# A minibinder for an Acidobacteriaceae ECF sigma factor

The target was an RNA polymerase sigma-70 factor, ECF subfamily, from Acidobacteriaceae.

Target sequence: MNDQASFEQVVTQHQDMVFRMLVRLTGSRENVDDLAQDVFLRLYRALPSFRGEALLTTYLHRIVVNVAQDEWKRRKRIDQRQTSISDETSGWEDRLHHPSPNAEQELATRELQLRVEEEMGKLSAVERSILVLYHQEERSYQQIAESLQLPIGTVRTHLHRGRNKLRTALERKGGWQ

Starting binder: MSKYPKLTRKQFLKRLKKILKEFRKEKKKVKGKSEEEKDAVDDKYDNIIVNFIMRHGLFNIKD

The predicted pose of the binder on its target:
Amino acid sequence: MNDQASFEQVVTQHQDMVFRMLVRLTGSRENVDDLAQDVFLRLYRALPSFRGEALLTTYLHRIVVNVAQDEWKRRKRIDQRQTSISDETSGWEDRLHHPSPNAEQELATRELQLRVEEEMGKLSAVERSILVLYHQEERSYQQIAESLQLPIGTVRTHLHRGRNKLRTALERKGGWQ
Amino acid sequence: MSKYPKLTRKQFLKRLKKILKEFRKEKKKVKGKSEEEKDAVDDKYDNIIVNFIMRHGLFNIKD
């Protein structure tokens, strides 16, 4: 197999999956192109002996999860510094504003979207990764266990826990009836 | 290529609200029934809600 042509085909074949996983796992479309580049660079450097699409996909998913986790940690460090600066001046941020009635409908809509992302962010990195792999990428428990290097029983437990956490959090804020 | 069609923000939120309302109706039907029946409703809607969010969520939403 031609190594360079084969790798370009791998990128083309998996690019959409990598992008959607990165967006979901980091909670943002920002930097996704750069993160995808990092993913495929890491894959290229690790390709001395991969044969068969199943092994490649398993490893690719692991790289994506690791890149997304690193980005999540980077953003958390930035937010902590900004929060610390805001805490020194933050008395004004604790004041909640009360929008107009039409703005309340729009705000409630934005808050539901932000709420979903917020609740996804409260899941552990493992829970979030398992939800994405199972529900979005339609991987089996066995495939997820191989990608994340976890026992299959642990995958099942984290999946059920993550789903319950997300549903319960969305259920408790009943302002969207 | 996205696996799932993009929804507008309004369409996504409308469908999510509908799913949550149906869940609440089903929860009422099993209030006072066995724990197995209550758990079955929870498990069903955990799966439906999370599939919807993961497949259509903010990342597949048109601006």
């Amino acid at each position: 197999m031609n190594d360079q042509a084969s790798f370009e085909q791998v990128v083309t074949q998996h690019q959409d999956m990598v992008f959607r996983m990165l967006v979901r796992l980091t909670g943002s479309r920002e930097n996704v192109d750069d993160l995808a580049q990092d993913v495929f660079l890491r894959l290229y450097r690790a390709l001395p002996s991969f044969r068969g699409e199943a092994l490649l996909t398993t490893y690719l998913h692991r790289i994506v999860v690791n890149v997304a986790q690193d980005e999540w940690k980077r953003r958390k460090r930035i937010d902590q510094r900004q929060t610390s600066i805001s805490d020194e001046t933050s008395g004004w941020e604790d004041r909640l504003h009360h929008p107009s009635p039409n703005a309340e409908q729009e705000l409630a809509t934005r808050e539901l979207q932000l709420r979903v992302e917020e609740e996804m962010g409260k899941l552990s990195a493992v829970e979030r990764s398992i939800l994405v792999l199972y529900h979005q990428e339609e991987r089996s428990y066995q495939q997820i266990a191989e990608s994340l290097q976890l026992p299959i029983g642990t995958v099942r437990t984290h999946l059920h826990r993550g789903r319950n956490k997300l549903r319960t959090a969305l259920e408790r804020k009943g302002g969207w009836q | 290529m996205s696996k799932y069609p993009k929804l507008t923000r309004k369409q996504f939120l409308k469908r999510l609200k509908k799913i949550l309302k149906e869940f609440r109706k089903e929860k009422k039907k099993v209030k006072g029934k066995s724990e197995e029946e209550k758990d079955a409703v929870d498990d069903k809607y955990d799966n439906i809600i999370v599939n919807f969010i993961m497949r259509h969520g903010l990342f597949n939403i048109k601006d």

All structures and binding outcomes here were predicted, not measured.

## Met54Ala

Binder Met54, in helix 2, lay against target Arg24, Met120, Val132 and His135, its backbone hydrogen-bonded to that arginine. Shortening it to alanine hurt predicted binding, and the starting sequence remained the working design. No reliable pose emerged, probably because a methyl group could not fill this largely nonpolar site.

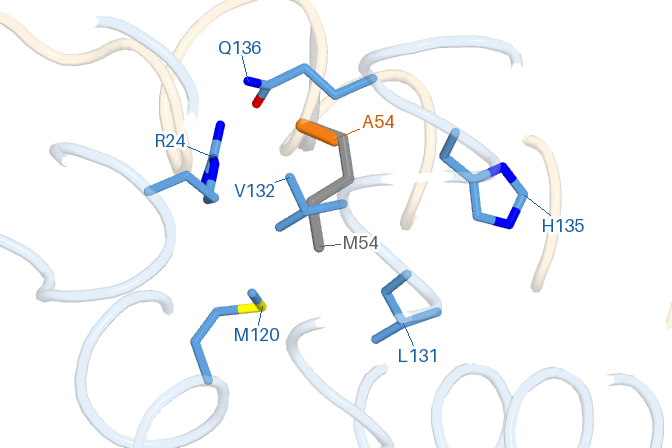
Met54Ala overlaid on the earlier pose, with the old side chain gray, the new orange, and target residues including Met120, Val132 and His135 blue. Dashes in these pictures mark polar contacts in a single prediction; the text follows the consensus of the predictions, so the two can differ.

## Met1His and Lys17Ala

Binder Met1 grazed target Asp16 and Arg20, while Lys17 grazed target Trp176. The candidate was predicted to perform on a par with the working design and was set aside. Its pose was uncertain, but neither original side chain seemed to contribute much.

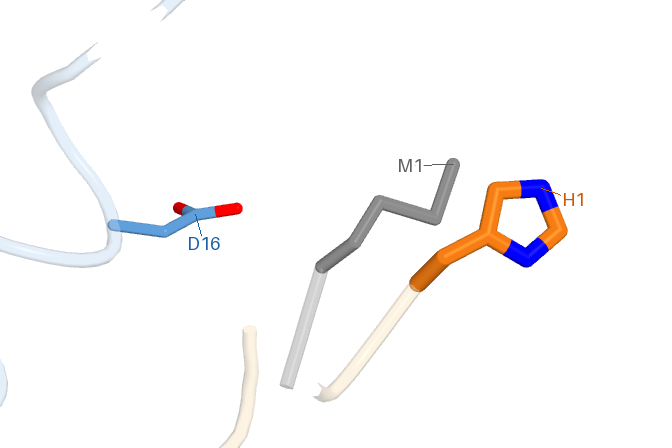
Met1His beside target Asp16.

## Leu16Asp and Lys17Tyr

In binder helix 1, Leu16 rested on target Leu112, and Lys17 just reached target Trp176. The computed consequence for complex formation was a loss. No dependable pose resulted. A carboxylate facing leucine was a plausible cause, though the changes were not separated.

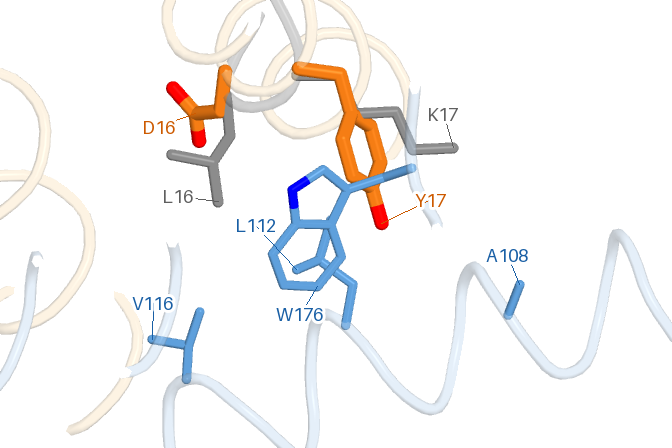
Leu16Asp and Lys17Tyr overlaid on the earlier pose, near target Leu112 and Trp176.

## Leu13Ala

Binder Leu13, in helix 1, contacted target Thr109. Alanine greatly helped predicted binding, and this candidate became the working design. Ala13 only brushed the target, but binder Phe12 now met target Val116, and binder Arg9 and Lys17 hydrogen-bonded to target Gln113 and the Trp176 backbone, respectively. Removing bulk probably let the helix settle more favorably.

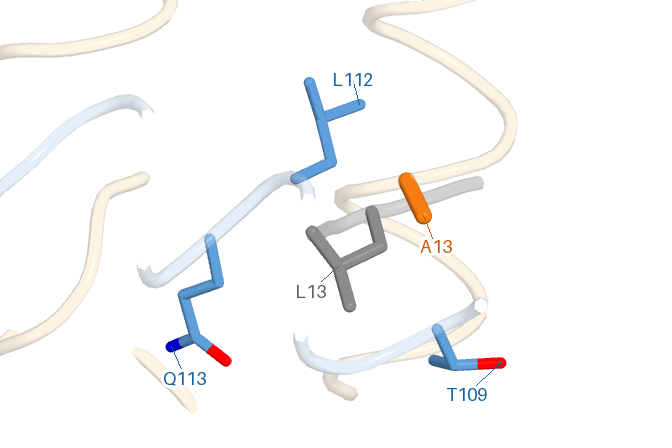
Leu13Ala with target Thr109, Leu112 and Gln113.

## Phe23Tyr and Leu58Met

Binder Phe23, in helix 1, lay against target Arg167 and Glu171, and loop residue Leu58 against target Glu117. The modelled candidate outperformed the working design, and both changes were kept. Tyr23 added a hydrogen bond to target Arg167, while Met58 spanned target Gln113, Leu114 and Glu117. Either the hydroxyl or methionine's flexible reach could have outweighed the loss of binder Lys17's hydrogen bond.

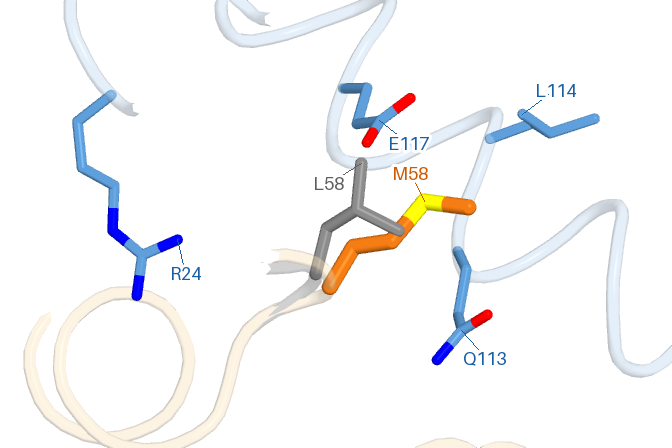
Leu58Met with target Gln113, Leu114 and Glu117.

## Leu20Lys

Binder Leu20, in helix 1, nestled among target Leu170, Glu171 and Trp176. Lysine brought a large loss in predicted complex formation. The binder could not be placed reliably, which suggested that this site needed nonpolar packing despite the nearby glutamate.

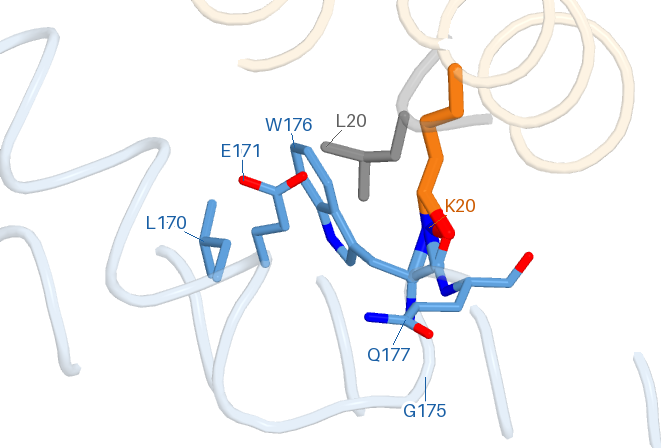
Leu20Lys with target Leu170, Glu171 and Trp176.

## Leu20Phe and Phe59Asp

Binder Leu20 occupied that same site, while loop residue Phe59 touched target Val23, Gly27, Ser28 and Arg29. Together the changes helped predicted binding, and both entered the working design. Phe20 retained leucine's partners and added target Arg167, and Asp59 formed a salt bridge with target Arg24. Broader packing, charge pairing or both may have been responsible.

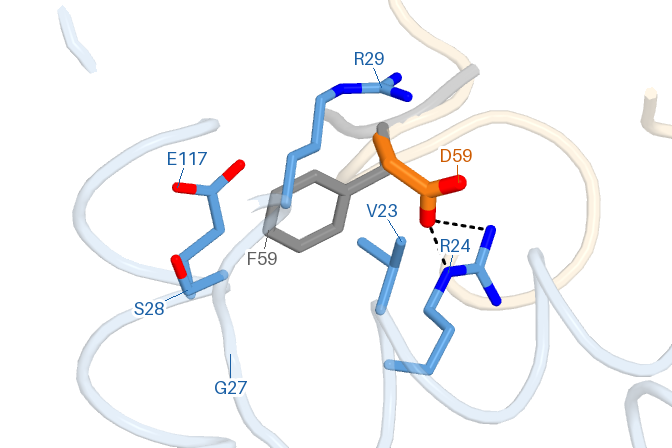
Phe59Asp with target Val23, Arg24 and Arg29.

## Leu16Tyr and Phe20Glu

Binder Leu16 touched target Leu112, and Phe20 lay among target Arg167, Leu170, Glu171 and Trp176. This form was predicted to perform far worse than the working design. Tyr16 reached target Leu112 and Trp176, but Glu20 kept only a glancing contact with the tryptophan. As with lysine, charge at position 20 was the likely problem, although tyrosine may have contributed.

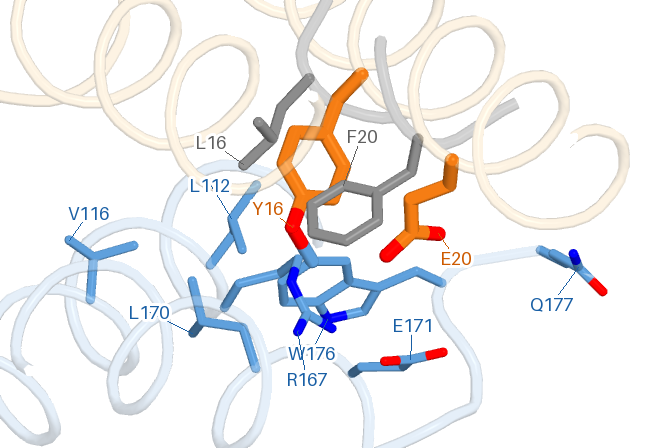
Leu16Tyr and Phe20Glu with target Leu112, Leu170 and Trp176.

## Asp59Leu and Ile61Arg

Binder Asp59 paired with target Arg24 and contacted Val23 and Arg29, while binder Ile61 met target Gln113. The changes made no clear difference to computed complex formation and were not kept. Leu59 touched target Val23 and Glu117, and Arg61 skimmed target Arg29. The salt bridge appeared dispensable, at least in this combination.

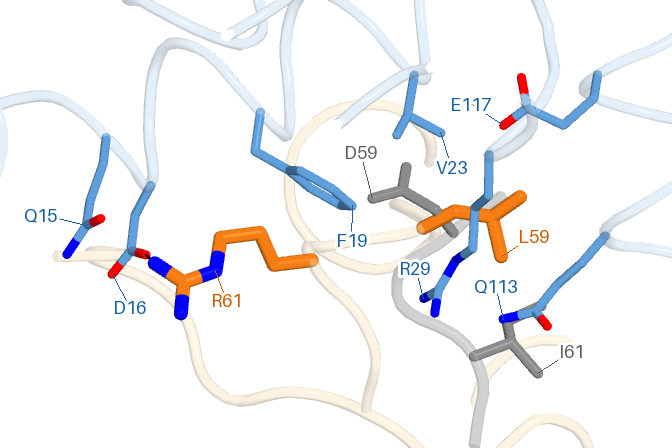
Asp59Leu and Ile61Arg with target Val23, Arg29, Gln113 and Glu117.

## Tyr23Gln and Ile49Val

Binder Tyr23 and helix 2 residue Ile49 both leaned on target Arg167, the tyrosine also hydrogen-bonding to it. The pair of changes hurt predicted binding. Val49 preserved its contact, whereas Gln23 hydrogen-bonded to target Arg167 and Glu171 without the ring's packing. Polar bonds may have been a poor substitute for an aromatic face against arginine.

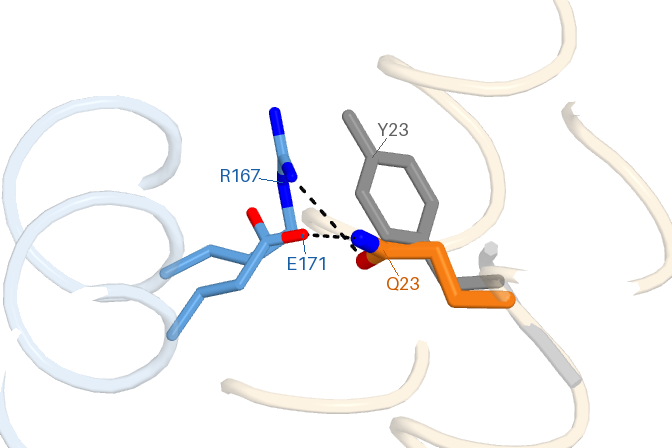
Tyr23Gln with target Arg167 and Glu171.

## Asp46Tyr

Binder Asp46, in helix 2, sat against target Arg163 and Arg167, forming a salt bridge with the latter. The tyrosine form fell far below the working design in predicted binding. Tyr46 touched target Arg167 and hydrogen-bonded to Glu171, but a bulky neutral ring apparently could not replace a compact negative charge beside two arginines.

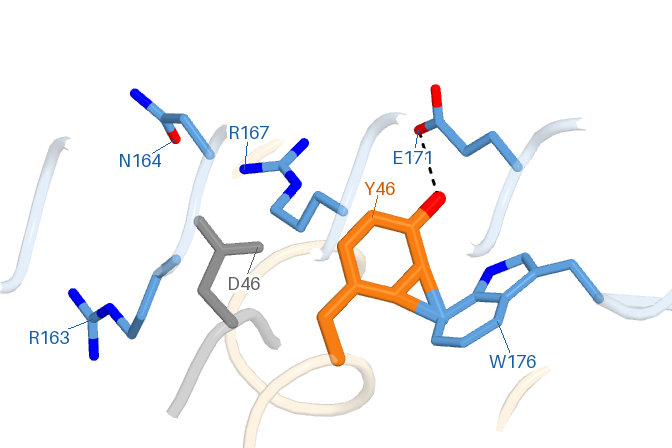
Asp46Tyr with target Arg163, Arg167 and Glu171.

## Arg9Lys and Asp46Phe

Binder Arg9, in helix 1, hydrogen-bonded to target Gln113, while Asp46 paired with target Arg167. The predicted consequence was a large loss in complex formation. The pose shifted, with Lys9 scarcely reaching target Glu106 and Phe46 contacting target Arg163, Leu166, Arg167 and Trp176. Losing the salt bridge again seemed costly, though the lost hydrogen bond may also have mattered.

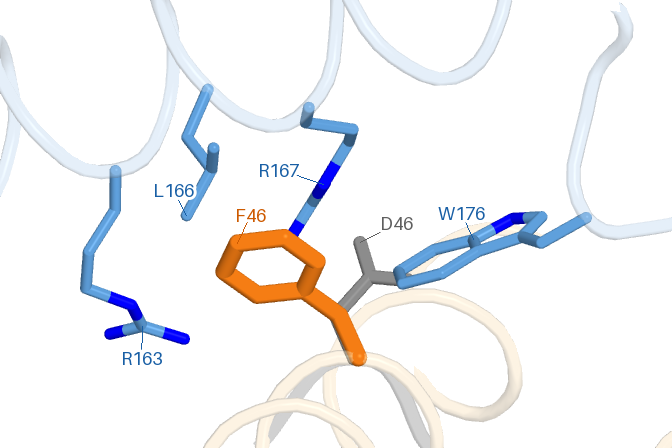
Asp46Phe near target Arg163, Leu166 and Arg167, with the old binder overlaid on the new pose.

## Tyr23Phe

Binder Tyr23 offered target Arg167 both a ring and a hydrogen bond. Restoring phenylalanine neither helped nor hurt predicted binding, so tyrosine stayed. Phe23 still lay against the arginine. The hydroxyl thus seemed optional, hinting that Leu58Met had supplied the earlier joint gain.

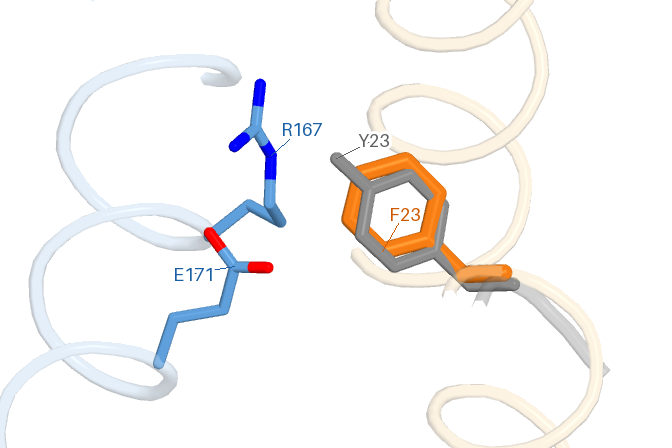
Tyr23Phe with target Arg167 and Glu171.

## Ala13Trp

Binder Ala13 now rested against target Leu112. The tryptophan form performed worse than the working design in the prediction. Trp13 gained contact with target Trp176, but binder Phe12 left target Val116. That contact had also been absent with Leu13, suggesting that bulk here disturbed the seating of helix 1.

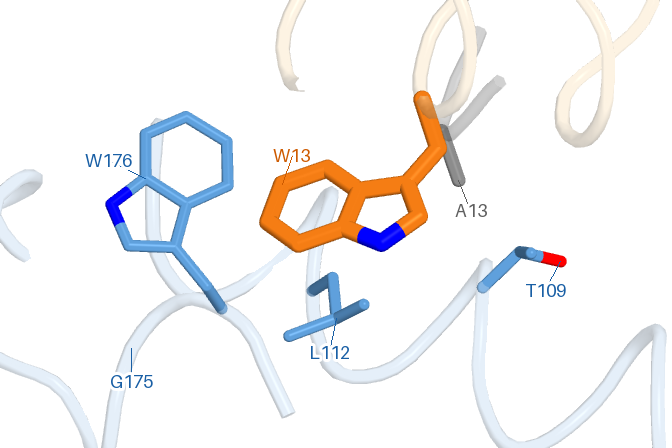
Ala13Trp with target Thr109, Leu112 and Trp176.

## Phe12Tyr

Binder Phe12, in helix 1, covered target Gln113 and Val116. Tyrosine left computed complex formation about the same and was not adopted. Tyr12 retained only the glutamine contact, so losing the valine contact was probably not the whole explanation for the effect of bulk at position 13.

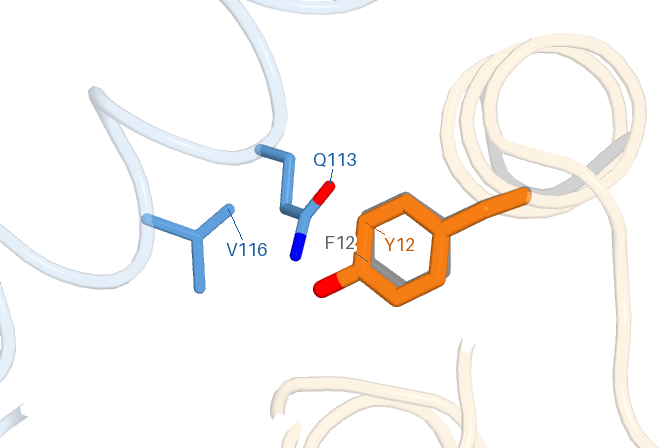
Phe12Tyr with target Gln113 and Val116.

## Ile49Val

Binder Ile49 adjoined target Arg167. Evaluated alone, valine neither improved nor weakened predicted binding, and isoleucine was retained. The shorter side chain still reached the arginine, pointing to Tyr23Gln as the likely liability in their earlier pairing.

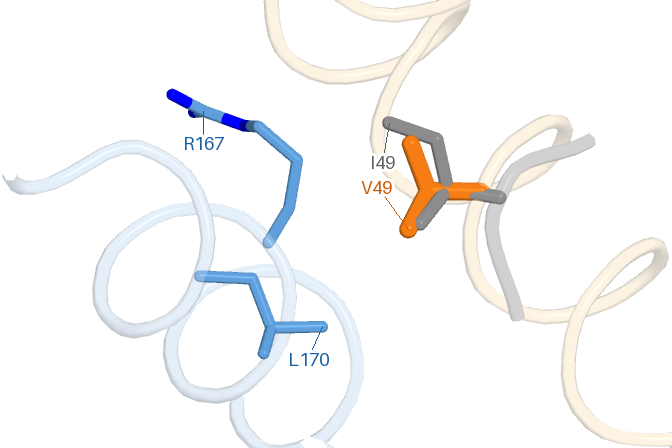
Ile49Val with target Arg167 and Leu170.

## Phe20Trp

Binder Phe20 fitted among target Arg167, Leu170, Glu171 and Trp176. The tryptophan form was predicted to bind less well than the working design. Trp20 exchanged target Leu170 for Gln177, and binder Phe12 and Ala13 lost their packing on the target. The larger ring probably exceeded the available room.

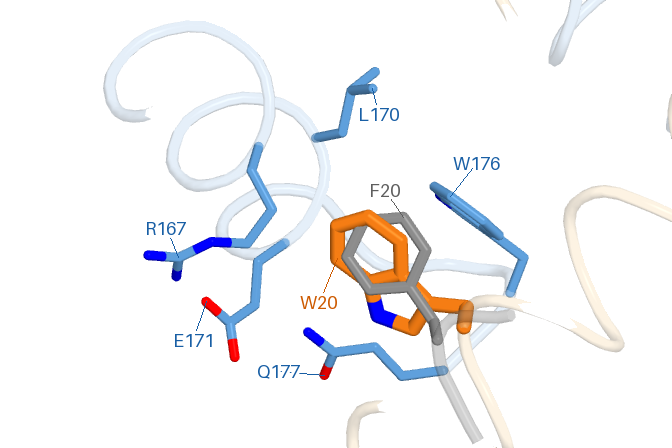
Phe20Trp with target Leu170, Trp176 and Gln177.

## The final design

The best design carried Leu13Ala, Leu20Phe, Phe23Tyr, Leu58Met and Phe59Asp, and its predicted binding was far better than that of the start.

Final binder: MSKYPKLTRKQFAKRLKKIFKEYRKEKKKVKGKSEEEKDAVDDKYDNIIVNFIMRHGMDNIKD

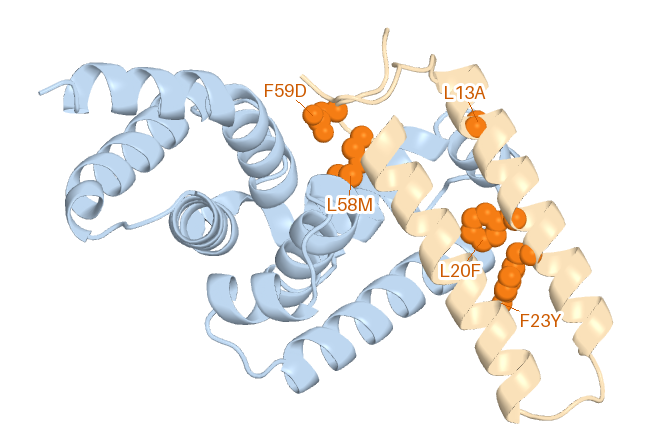
The final complex, with the target pale blue, the binder pale orange and side chains differing from the start as orange spheres.

## What the predictions favored

On binder helix 2, the predictions favored a compact acid at position 46, facing target Arg163 and Arg167, and a long nonpolar methionine at 54, reaching target Met120, Val132 and His135. On helix 1, they favored alanine at 13 and a moderately sized hydrophobic residue at 20, with phenylalanine meeting target Leu170 and Trp176 in the best design.

Less directly, paired changes supported binder leucine at 16, an aromatic ring at 23 and methionine at 58. Binder positions 12 and 49 tolerated conservative changes, and 59 and 61 tolerated a joint change of character.

The changes to avoid, by these predictions, were bulk at binder position 13, charge or tryptophan at 20, aromatic replacement of Asp46 and truncation of Met54.